# A nanobody on the helical face of an antitoxin domain

The surface this nanobody covers is built from helices. Aspartate and glutamate side chains make it largely acidic, and among them lie alanine, valine, leucine and isoleucine, with a histidine and an arginine nearby. It belongs to an antitoxin Xre/MbcA/ParS-like toxin-binding domain-containing protein from Parazoarcus communis.

Target sequence: MCLRDTAAMKLTRRRAMDCETLPDFSRLSEDERASYIDELAHDVWSDSDAAVQYLTTPSKHFGGVSPVDISRSSDGASKVCIQLFRLYYGIFQ

Starting nanobody: QVQLVESGGGLVRPGGSLRLSCAASGSISSFYYVGWYRQAPGKQRELVARISLGRRTEYADSVKGRFTISRDNAKNAVYLQMNSLKPEDTAVYYCNAEKSLDDEDNYWGQGTQVTVSS

Structure prediction before any mutation:
Amino acid sequence: MCLRDTAAMKLTRRRAMDCETLPDFSRLSEDERASYIDELAHDVWSDSDAAVQYLTTPSKHFGGVSPVDISRSSDGASKVCIQLFRLYYGIFQ
Amino acid sequence: QVQLVESGGGLVRPGGSLRLSCAASGSISSFYYVGWYRQAPGKQRELVARISLGRRTEYADSVKGRFTISRDNAKNAVYLQMNSLKPEDTAVYYCNAEKSLDDEDNYWGQGTQVTVSS
């Protein structure tokens, strides 16, 4: 059993998140970007359903496109990482 | 919209193997989860296996170690390798694709019968 808290809005401390330490998404394939973003969201959200809800919900911040959909492009993946970074530090207690 | 068509079902002896395939009529790269559910007569449909865009997998406890799910977004296909089959695995197997956790973004195939019998 996982020993971590599982509250829907609770973020986990897996590692320090800094957009300066993110990979160069332009060198990754679409699948590699999706995998990175999927893992990162699950690091930010301790509840997997909350992570999936974030990833799959169309957002005005992304022009009506879901985070996972815009992360196919290098620029989109970077924007999603930045938003996850802001959520981590903005919600972190 | 996407249509999902399953294939590879059939009759197999206990201990045998089958490989199910699901062909999608369009891109599955935007569907967060793709997977397989099954329904035996008189029972509720149950999750067998699903795989996320990031390749995170979930399996029913009853199939762990025996079944392996994979997705190939370039071919718009989902696969279920079923090994060490048991009579209890007998069911109609349905391909499923979910764009989100919302019920409106949930697509189903018509199903393929798997029968495990001596």
């Amino acid at each position: 059993m996982c020993l971590r808290d599982t509250a829907a809005m609770k973020l986990t401390r897996r590692r320090a998140m800094d957009c300066e330490t993110l990979p160069d998404f332009s060198r990754l394939s679409e699948d590699e970007r999706a995998s990175y973003i999927d893992e990162l969201a699950h690091d930010v959200w301790s509840d997997s359903d909350a992570a999936v809800q974030y990833l799959t919900t169309p957002s005005k911040h992304f022009g009506g496109v879901s985070p996972v959909d815009i992360s196919r492009s290098s620029d989109g993946a970077s924007k999603v990482c930045i938003q996850l970074f802001r959520l981590y530090y903005g919600i972190f207690q | 919209q996407v249509q999902l068509v399953e294939s590879g079902g059939g009759l197999v002896r206990p201990g045998g193997s089958l490989r199910l395939s699901c062909a999608a009529s369009g891109s599955i790269s935007s569907f967060y989860y793709v997977g397989w559910y099954r329904q035996a007569p008189g029972k509720q449909r149950e999750l067998v296996a699903r795989i996320s865009l990031g390749r995170r997998t979930e399996y029913a406890d009853s199939v762990k170690g025996r079944f392996t799910i994979s997705r190939d977004n370039a071919k718009n296909a989902v696969y279920l390798q079923m090994n060490s089959l048991k009579p209890e695995d007998t069911a109609v197997y349905y391909c499923n694709a979910e764009k989100s956790l919302d019920d409106e973004d949930n697509y189903w195939g018509q199903g393929t019968q798997v029968t495990v019998s001596s």

Residues are numbered sequentially along each chain, with no antibody numbering scheme. All structures and binding effects here are model predictions, not experimental findings. Each variant is made from, and compared with, the template, meaning the best design so far.

At the outset, the binder's Tyr32 in CDR1 and Ser52 and Gly54 in CDR2 hydrogen-bond to target Asp38. Its Arg55 forms a salt bridge with target Asp31, and in CDR3 its Ser100 and Leu101 rest on target Thr56 and Val52, respectively.

## The loops over target Val52, His42 and Arg72

The first variant changes tyrosine 33 to phenylalanine in CDR1 and glutamate 98 to isoleucine in CDR3. What it does to predicted binding, relative to the template, is reduce it sharply. In the template, Tyr33 leans on target Val52 and Glu98 has no lasting contact. The variant cannot be placed reliably on the target, and the lost hydroxyl, the new branched side chain or both could be responsible.

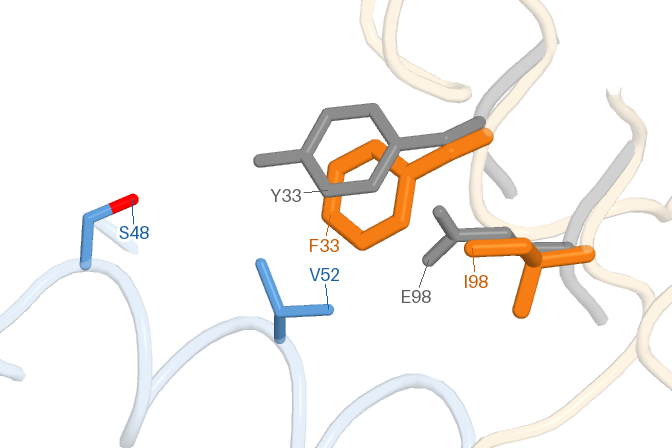
Tyrosine 33 to phenylalanine and glutamate 98 to isoleucine are overlaid on the template's pose near target Ser48 and Val52, with old side chains gray, new ones orange and target residues blue. Dashes in these pictures mark polar contacts in a single prediction; some don't hold up in repeat predictions, and the text doesn't count them.

Where arginine 56 is changed to lysine in CDR2, the binder's predicted affinity slips. Arg56 lies against target His42, which lysine only grazes. The binder's Leu53 gains contact with target Ala34, but its Tyr32 leaves target Leu55 and its Ser52 loses the bond to Asp38. Since the charge is kept, arginine's reach or flat guanidinium group probably matters in this template.

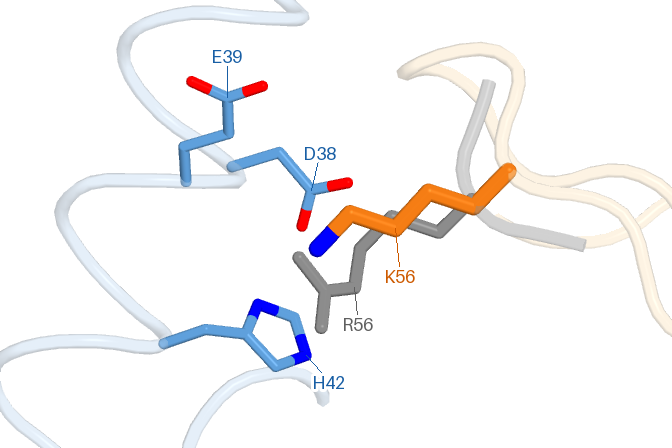
Arginine 56 to lysine is shown with target Asp38, Glu39 and His42.

What happens to modelled binding with serine 29 to aspartate, in CDR1, is that it stays about level. A backbone hydrogen bond to target Arg72 goes, and the new carboxylate sits near the like-charged target Glu30. Meanwhile the binder's Arg56 gains a salt bridge with target Glu39, which may offset those costs.

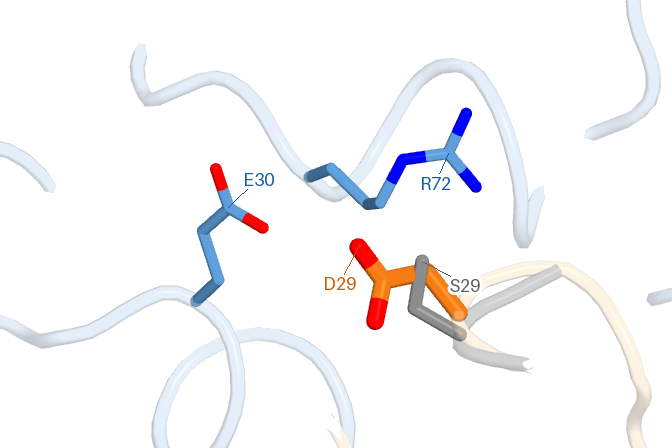
Serine 29 to aspartate is shown with target Glu30 and Arg72.

Changing the neighbouring serine 30 to glycine does essentially nothing to predicted binding. The serine only brushes target Asp69 and Arg72, and glycine still brushes Arg72, so there seems little to lose.

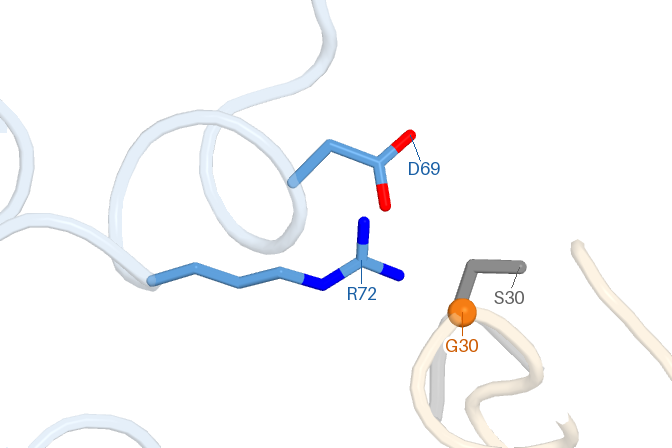
Serine 30 to glycine is shown with target Asp69 and Arg72.

## CDR2, CDR3 and their neighbours in CDR1

Where serine 52 to tyrosine in CDR2 is combined with serine 100 to glycine in CDR3, predicted affinity falls steeply. The template's Ser52 hydrogen-bonds to target Asp38, and its Ser100 rests on target Thr56. No dependable complex emerges for the variant. A large ring could crowd the aspartate and glycine could loosen CDR3, but the two effects cannot be separated.

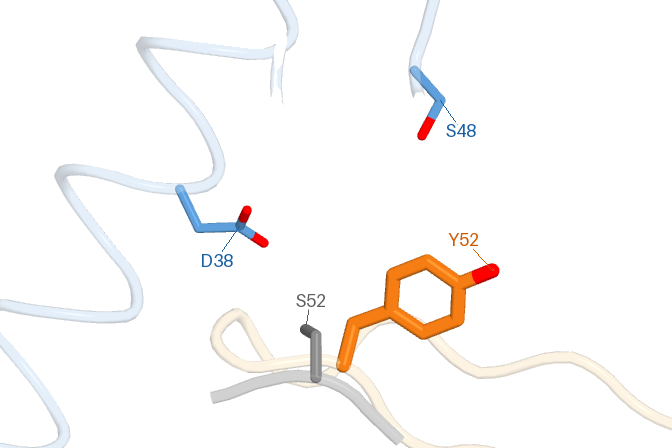
Serine 52 to tyrosine is shown with target Asp38 and Ser48.

With arginine 56 to glutamine, computed binding goes far down. The arginine lies against target His42, whereas the glutamine variant finds no convincing position on the target. Glutamine is shorter and uncharged, and its greater cost compared with lysine suggests that this template benefits from positive charge beside the acidic helix.

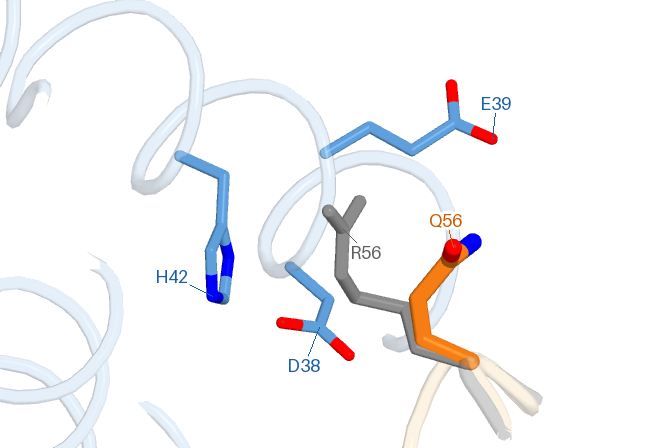
Arginine 56 to glutamine is overlaid on the template's pose near target Asp38, Glu39 and His42.

What serine 29 to glutamine and lysine 99 to histidine together do to predicted binding is reduce it. Gln29 keeps the backbone hydrogen bond to target Arg72. In CDR3, Lys99 skims target Thr56 and Asp69, while histidine skims only Thr56. Losing a positive charge near an aspartate may contribute, though neither change is tested alone.

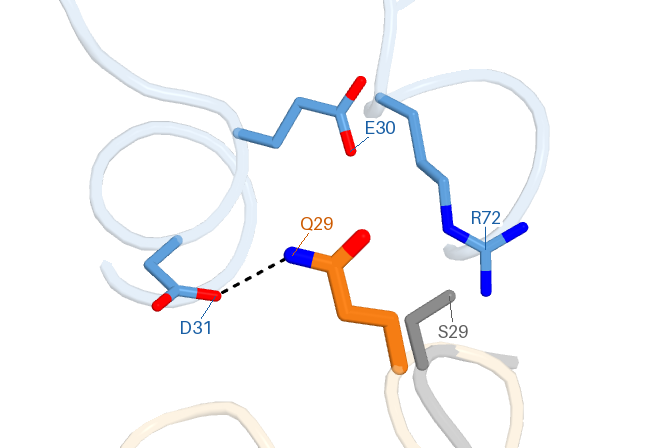
Serine 29 to glutamine is shown with target Glu30, Asp31 and Arg72.

Where tyrosine 33 to phenylalanine is paired with lysine 99 to aspartate, expected affinity drops heavily. The variant's placement is too uncertain to say what becomes of the contact between Tyr33 and target Val52. Asp99 could be repelled by target Asp69, which the lysine approaches. Phe33 has now appeared in two much weaker predictions, but each time with another change.

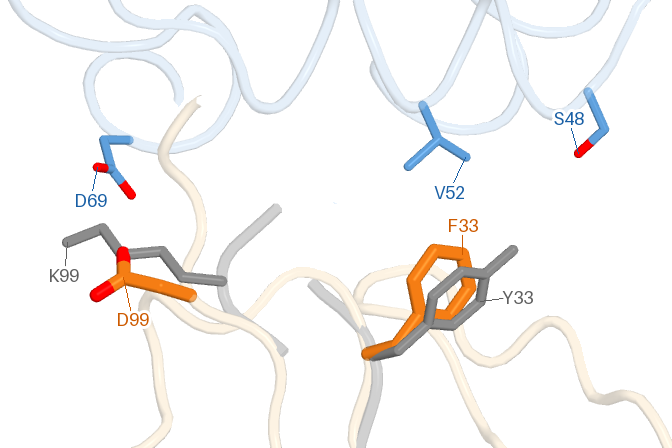
Tyrosine 33 to phenylalanine and lysine 99 to aspartate are overlaid on the template's pose near target Ser48, Val52 and Asp69.

What happens to predicted binding with glutamate 98 to methionine is that it goes up. Neither side chain holds a contact with the target, so contacts do not explain the gain. Methionine may support the shape of CDR3, or it may help to shed a negative charge when facing an acidic surface. The earlier isoleucine also removed that charge, but came with Phe33. Met98 is carried forward into the template.

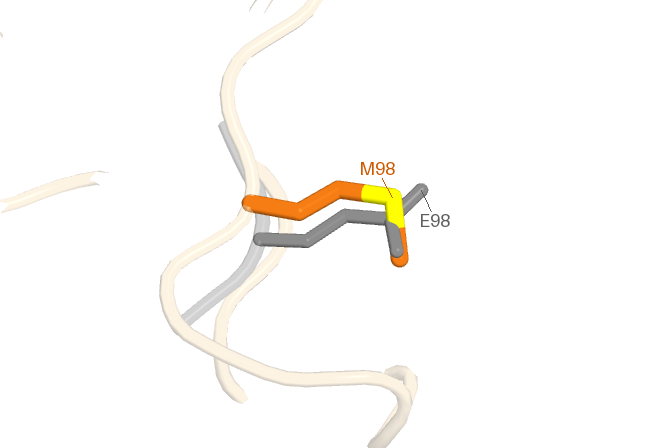
Glutamate 98 to methionine is shown, with no target residue near enough to draw.

## Around target Asp38

What glycine 54 to histidine and arginine 56 to lysine do to modelled binding, relative to the new template, is reduce it greatly. In the template, the Gly54 backbone bonds to target Asp38 and Arg56 meets target His42; the variant has no well-defined binding position. Lysine alone was unfavorable earlier, and histidine may add crowding where the loop runs close to the helix.

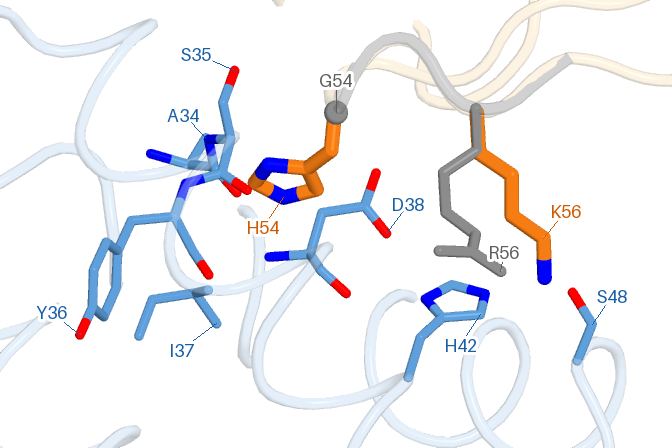
Glycine 54 to histidine and arginine 56 to lysine are overlaid on the template's pose near target Ala34, Ser35, Asp38 and His42.

Where glycine 54 to glutamate is the only change, predicted affinity plunges. The backbone bond to target Asp38 gives way to a complex that cannot be modelled with confidence. Glutamate brings both bulk and negative charge toward that aspartate. Taken with the histidine variant, this suggests that the loop needs glycine's small size or its backbone freedom.

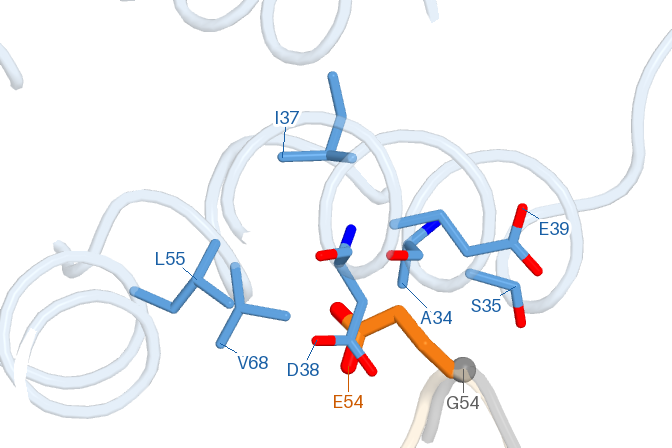
Glycine 54 to glutamate is overlaid on the template's pose near target Ala34, Ser35, Asp38 and Glu39.

With tyrosine 32 to phenylalanine, computed binding goes down. The ring still lies against target Asp38, Val52, Leu55 and Thr56, and now reaches Val68 as well, but the hydrogen bond to Asp38 is gone. The hydroxyl is apparently worth more than the added nonpolar contact, as might be expected beside a partly covered carboxylate.

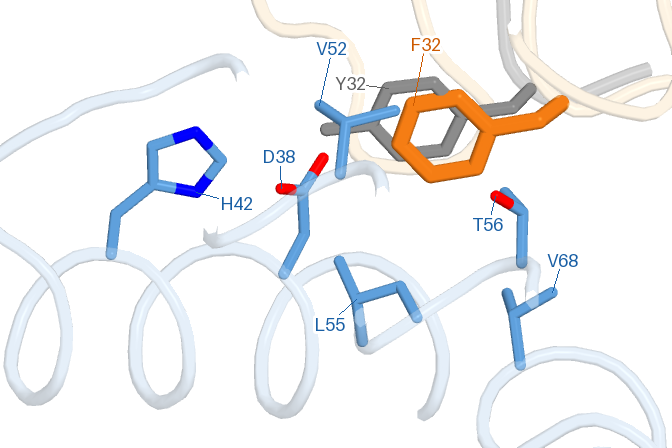
Tyrosine 32 to phenylalanine is shown with target Asp38, Val52, Leu55, Thr56 and Val68.

What leucine 53 to tryptophan and arginine 55 to glycine, both in CDR2, do to predicted binding is improve it. Leucine only grazes target Ala34, Asp38, Val68 and Arg72. Tryptophan settles against target Ala34, Ile37, Asp38, Leu55, Val68 and Ser71, a mostly nonpolar patch suited to its broad ring. The binder's Arg55 has no lasting contact in this template, and glycine lightly meets target Asp38. The gain comes despite loss of the backbone bond from the binder's Ser29 to target Arg72. Both changes join the template.

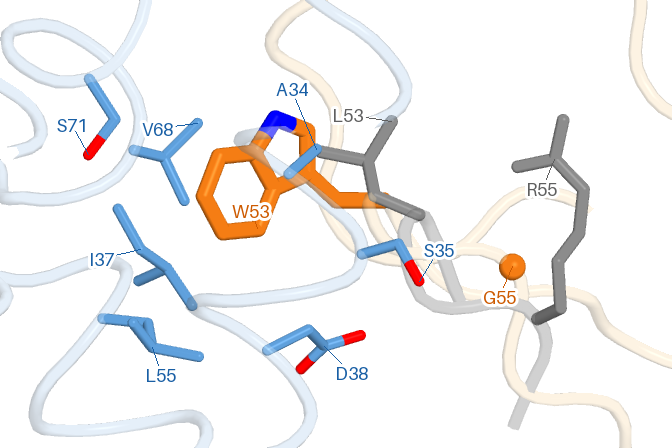
Leucine 53 to tryptophan and arginine 55 to glycine are shown with target Ala34, Ile37, Asp38, Leu55, Val68 and Ser71.

Where tryptophan 53 is changed back to leucine, with Gly55 retained, predicted affinity falls a long way. Of the patch that tryptophan covers, leucine holds only target Ala34. New hydrogen bonds, from the binder's Gly54 backbone to target Ser35 and from its Asn73 to target Asp31, do not compensate. This variant isolates Trp53 as a major contributor, most likely through its close fit.

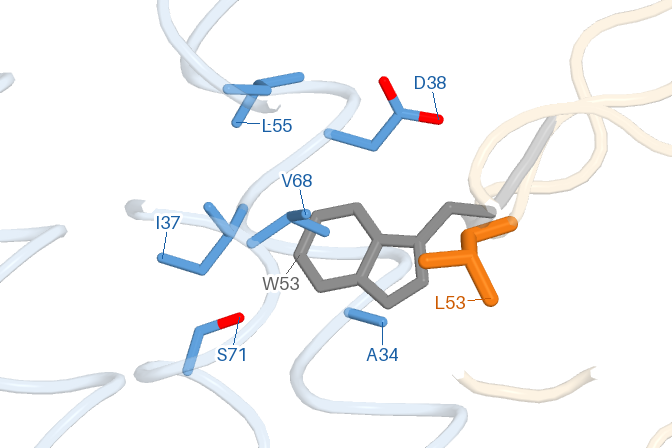
Tryptophan 53 to leucine is shown with target Ala34, Ile37, Asp38, Leu55, Val68 and Ser71.

## The flanks in CDR1 and CDR2

What happens to predicted binding when serine 29 to aspartate is tried on this template is that it stays put. Serine now only brushes target Arg72. Aspartate makes fuller contact with that arginine but again lies close to target Glu30, so attraction and repulsion may roughly cancel.

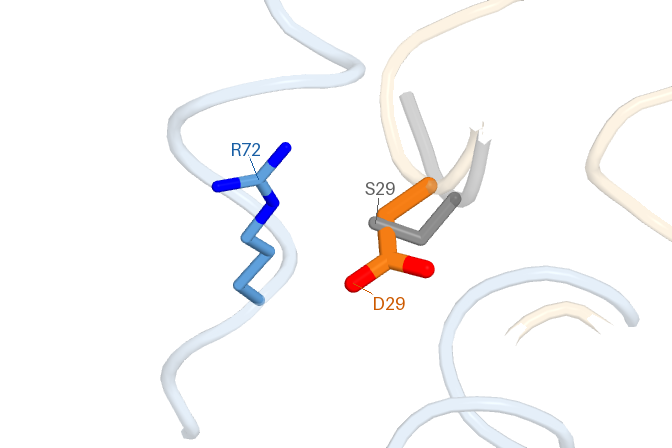
Serine 29 to aspartate is shown with target Arg72.

Changing arginine 56 to serine does essentially nothing to modelled binding. Here the arginine rests against target Asp38 and His42 and forms a salt bridge with Glu39, while serine merely skims Asp38. The binder's Tyr32 also leaves target Leu55, but its Ser29 and Ser30 gain hydrogen bonds to target Arg72 and Asp69, respectively. Those bonds may compensate, or Trp53 may anchor the loop well enough that Arg56 matters less than before.

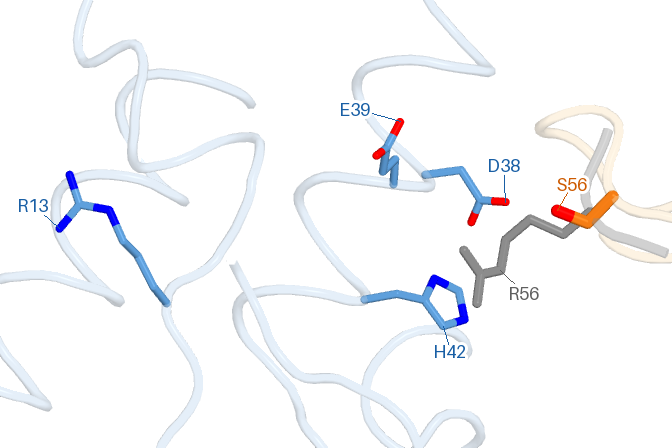
Arginine 56 to serine is shown with target Arg13, Asp38, Glu39 and His42.

Where glycine 55 to valine and arginine 56 to lysine are made together, predicted affinity is roughly preserved. Valine trades glycine's light touch on target Asp38 for contact with Asp31. Lysine gives up His42 and the salt bridge, only grazing target Asp38 and Glu39. The binder's Ser52 and Gly54 lose their bonds to Asp38, and its Tyr32 leaves target Leu55. The contacts do not explain why so much loss costs so little, although Trp53 may again be steadying the complex.

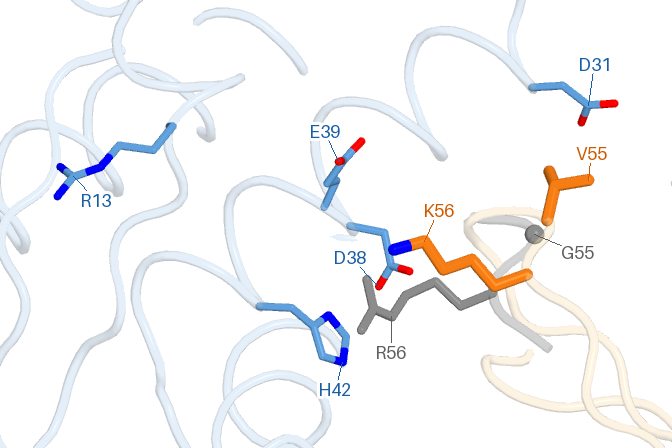
Glycine 55 to valine and arginine 56 to lysine are shown with target Asp31, Asp38, Glu39 and His42.

What happens to expected binding with serine 30 to tryptophan and tyrosine 32 to phenylalanine is that it goes down. Trp30 lies against target Asp69 and Arg72, which serine only brushes, and the binder's Ser29 gains a hydrogen bond to Arg72. Phe32 again adds target Val68 but cannot bond to Asp38. Because Phe32 alone lowered the prediction earlier, it is the likelier cause, and the effect of Trp30 remains unknown.

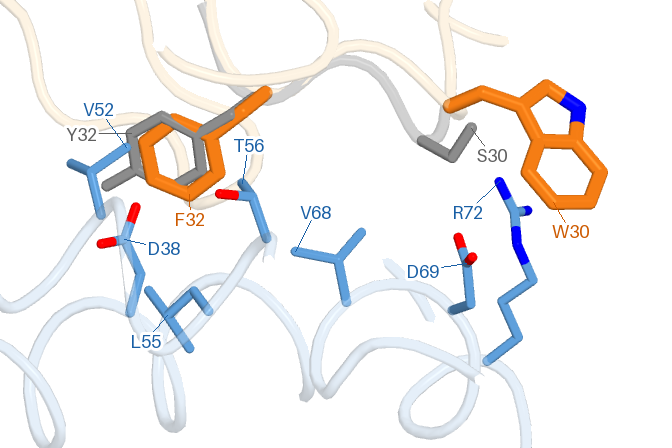
Serine 30 to tryptophan and tyrosine 32 to phenylalanine are shown with target Asp38, Val52, Val68, Asp69 and Arg72.

What tyrosine 33 to glycine does to predicted binding, relative to the template, is reduce it. The contact with target Val52 disappears with the ring, and the binder's Ser100 comes away from target Thr56. Tyr33 may therefore both cover the valine and brace CDR3.

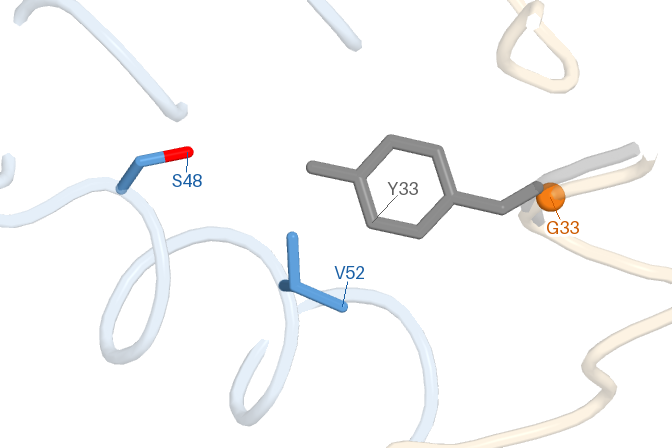
Tyrosine 33 to glycine is shown with target Ser48 and Val52.

## The interface as a whole

The best design carries leucine 53 to tryptophan, arginine 55 to glycine and glutamate 98 to methionine. It is predicted to bind far better than the starting nanobody, and its interface is modelled with confidence.

Final nanobody: QVQLVESGGGLVRPGGSLRLSCAASGSISSFYYVGWYRQAPGKQRELVARISWGGRTEYADSVKGRFTISRDNAKNAVYLQMNSLKPEDTAVYYCNAMKSLDDEDNYWGQGTQVTVSS

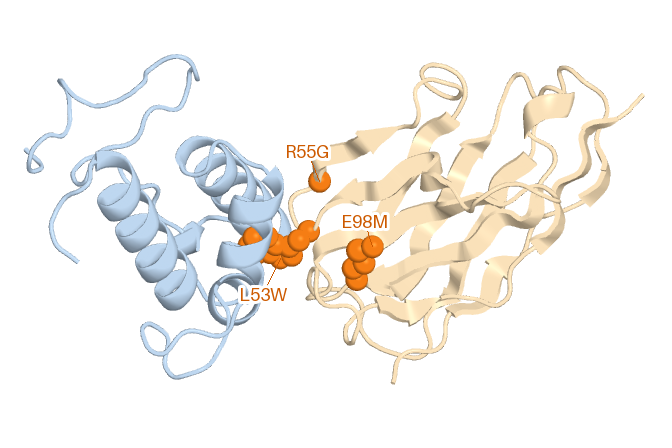
The whole final complex is shown with the target pale blue, the binder pale orange and the side chains that differ from the start as orange spheres.

The predictions favor a large aromatic side chain at binder position 53, where tryptophan covers the patch around target Ala34, Ile37, Leu55 and Val68 much better than leucine. Beside it they favor hydrogen-bond partners for target Asp38: above all the hydroxyl of the binder's Tyr32, along with its small Ser52 and the backbone of its Gly54. The binder's Tyr33 and Leu101 cover target Val52, Leu101 also meets target Asp49, and Ser100 rests on target Thr56. Away from direct contact, methionine is preferred to glutamate at binder position 98.

Arginine at binder position 56 suits target Glu39 and His42, although it appears dispensable in the template containing Trp53 and Gly55. Binder positions 29, 30 and 55 accept some variation. The predictions argue against removing the Tyr32 hydroxyl, stripping the ring from position 33, shrinking Trp53 to leucine, or putting an acidic side chain at position 54. With less certainty, since these changes come only in pairs, they also discourage bulky rings at binder positions 52 and 54, phenylalanine at 33 and loss of the positive charge at 99.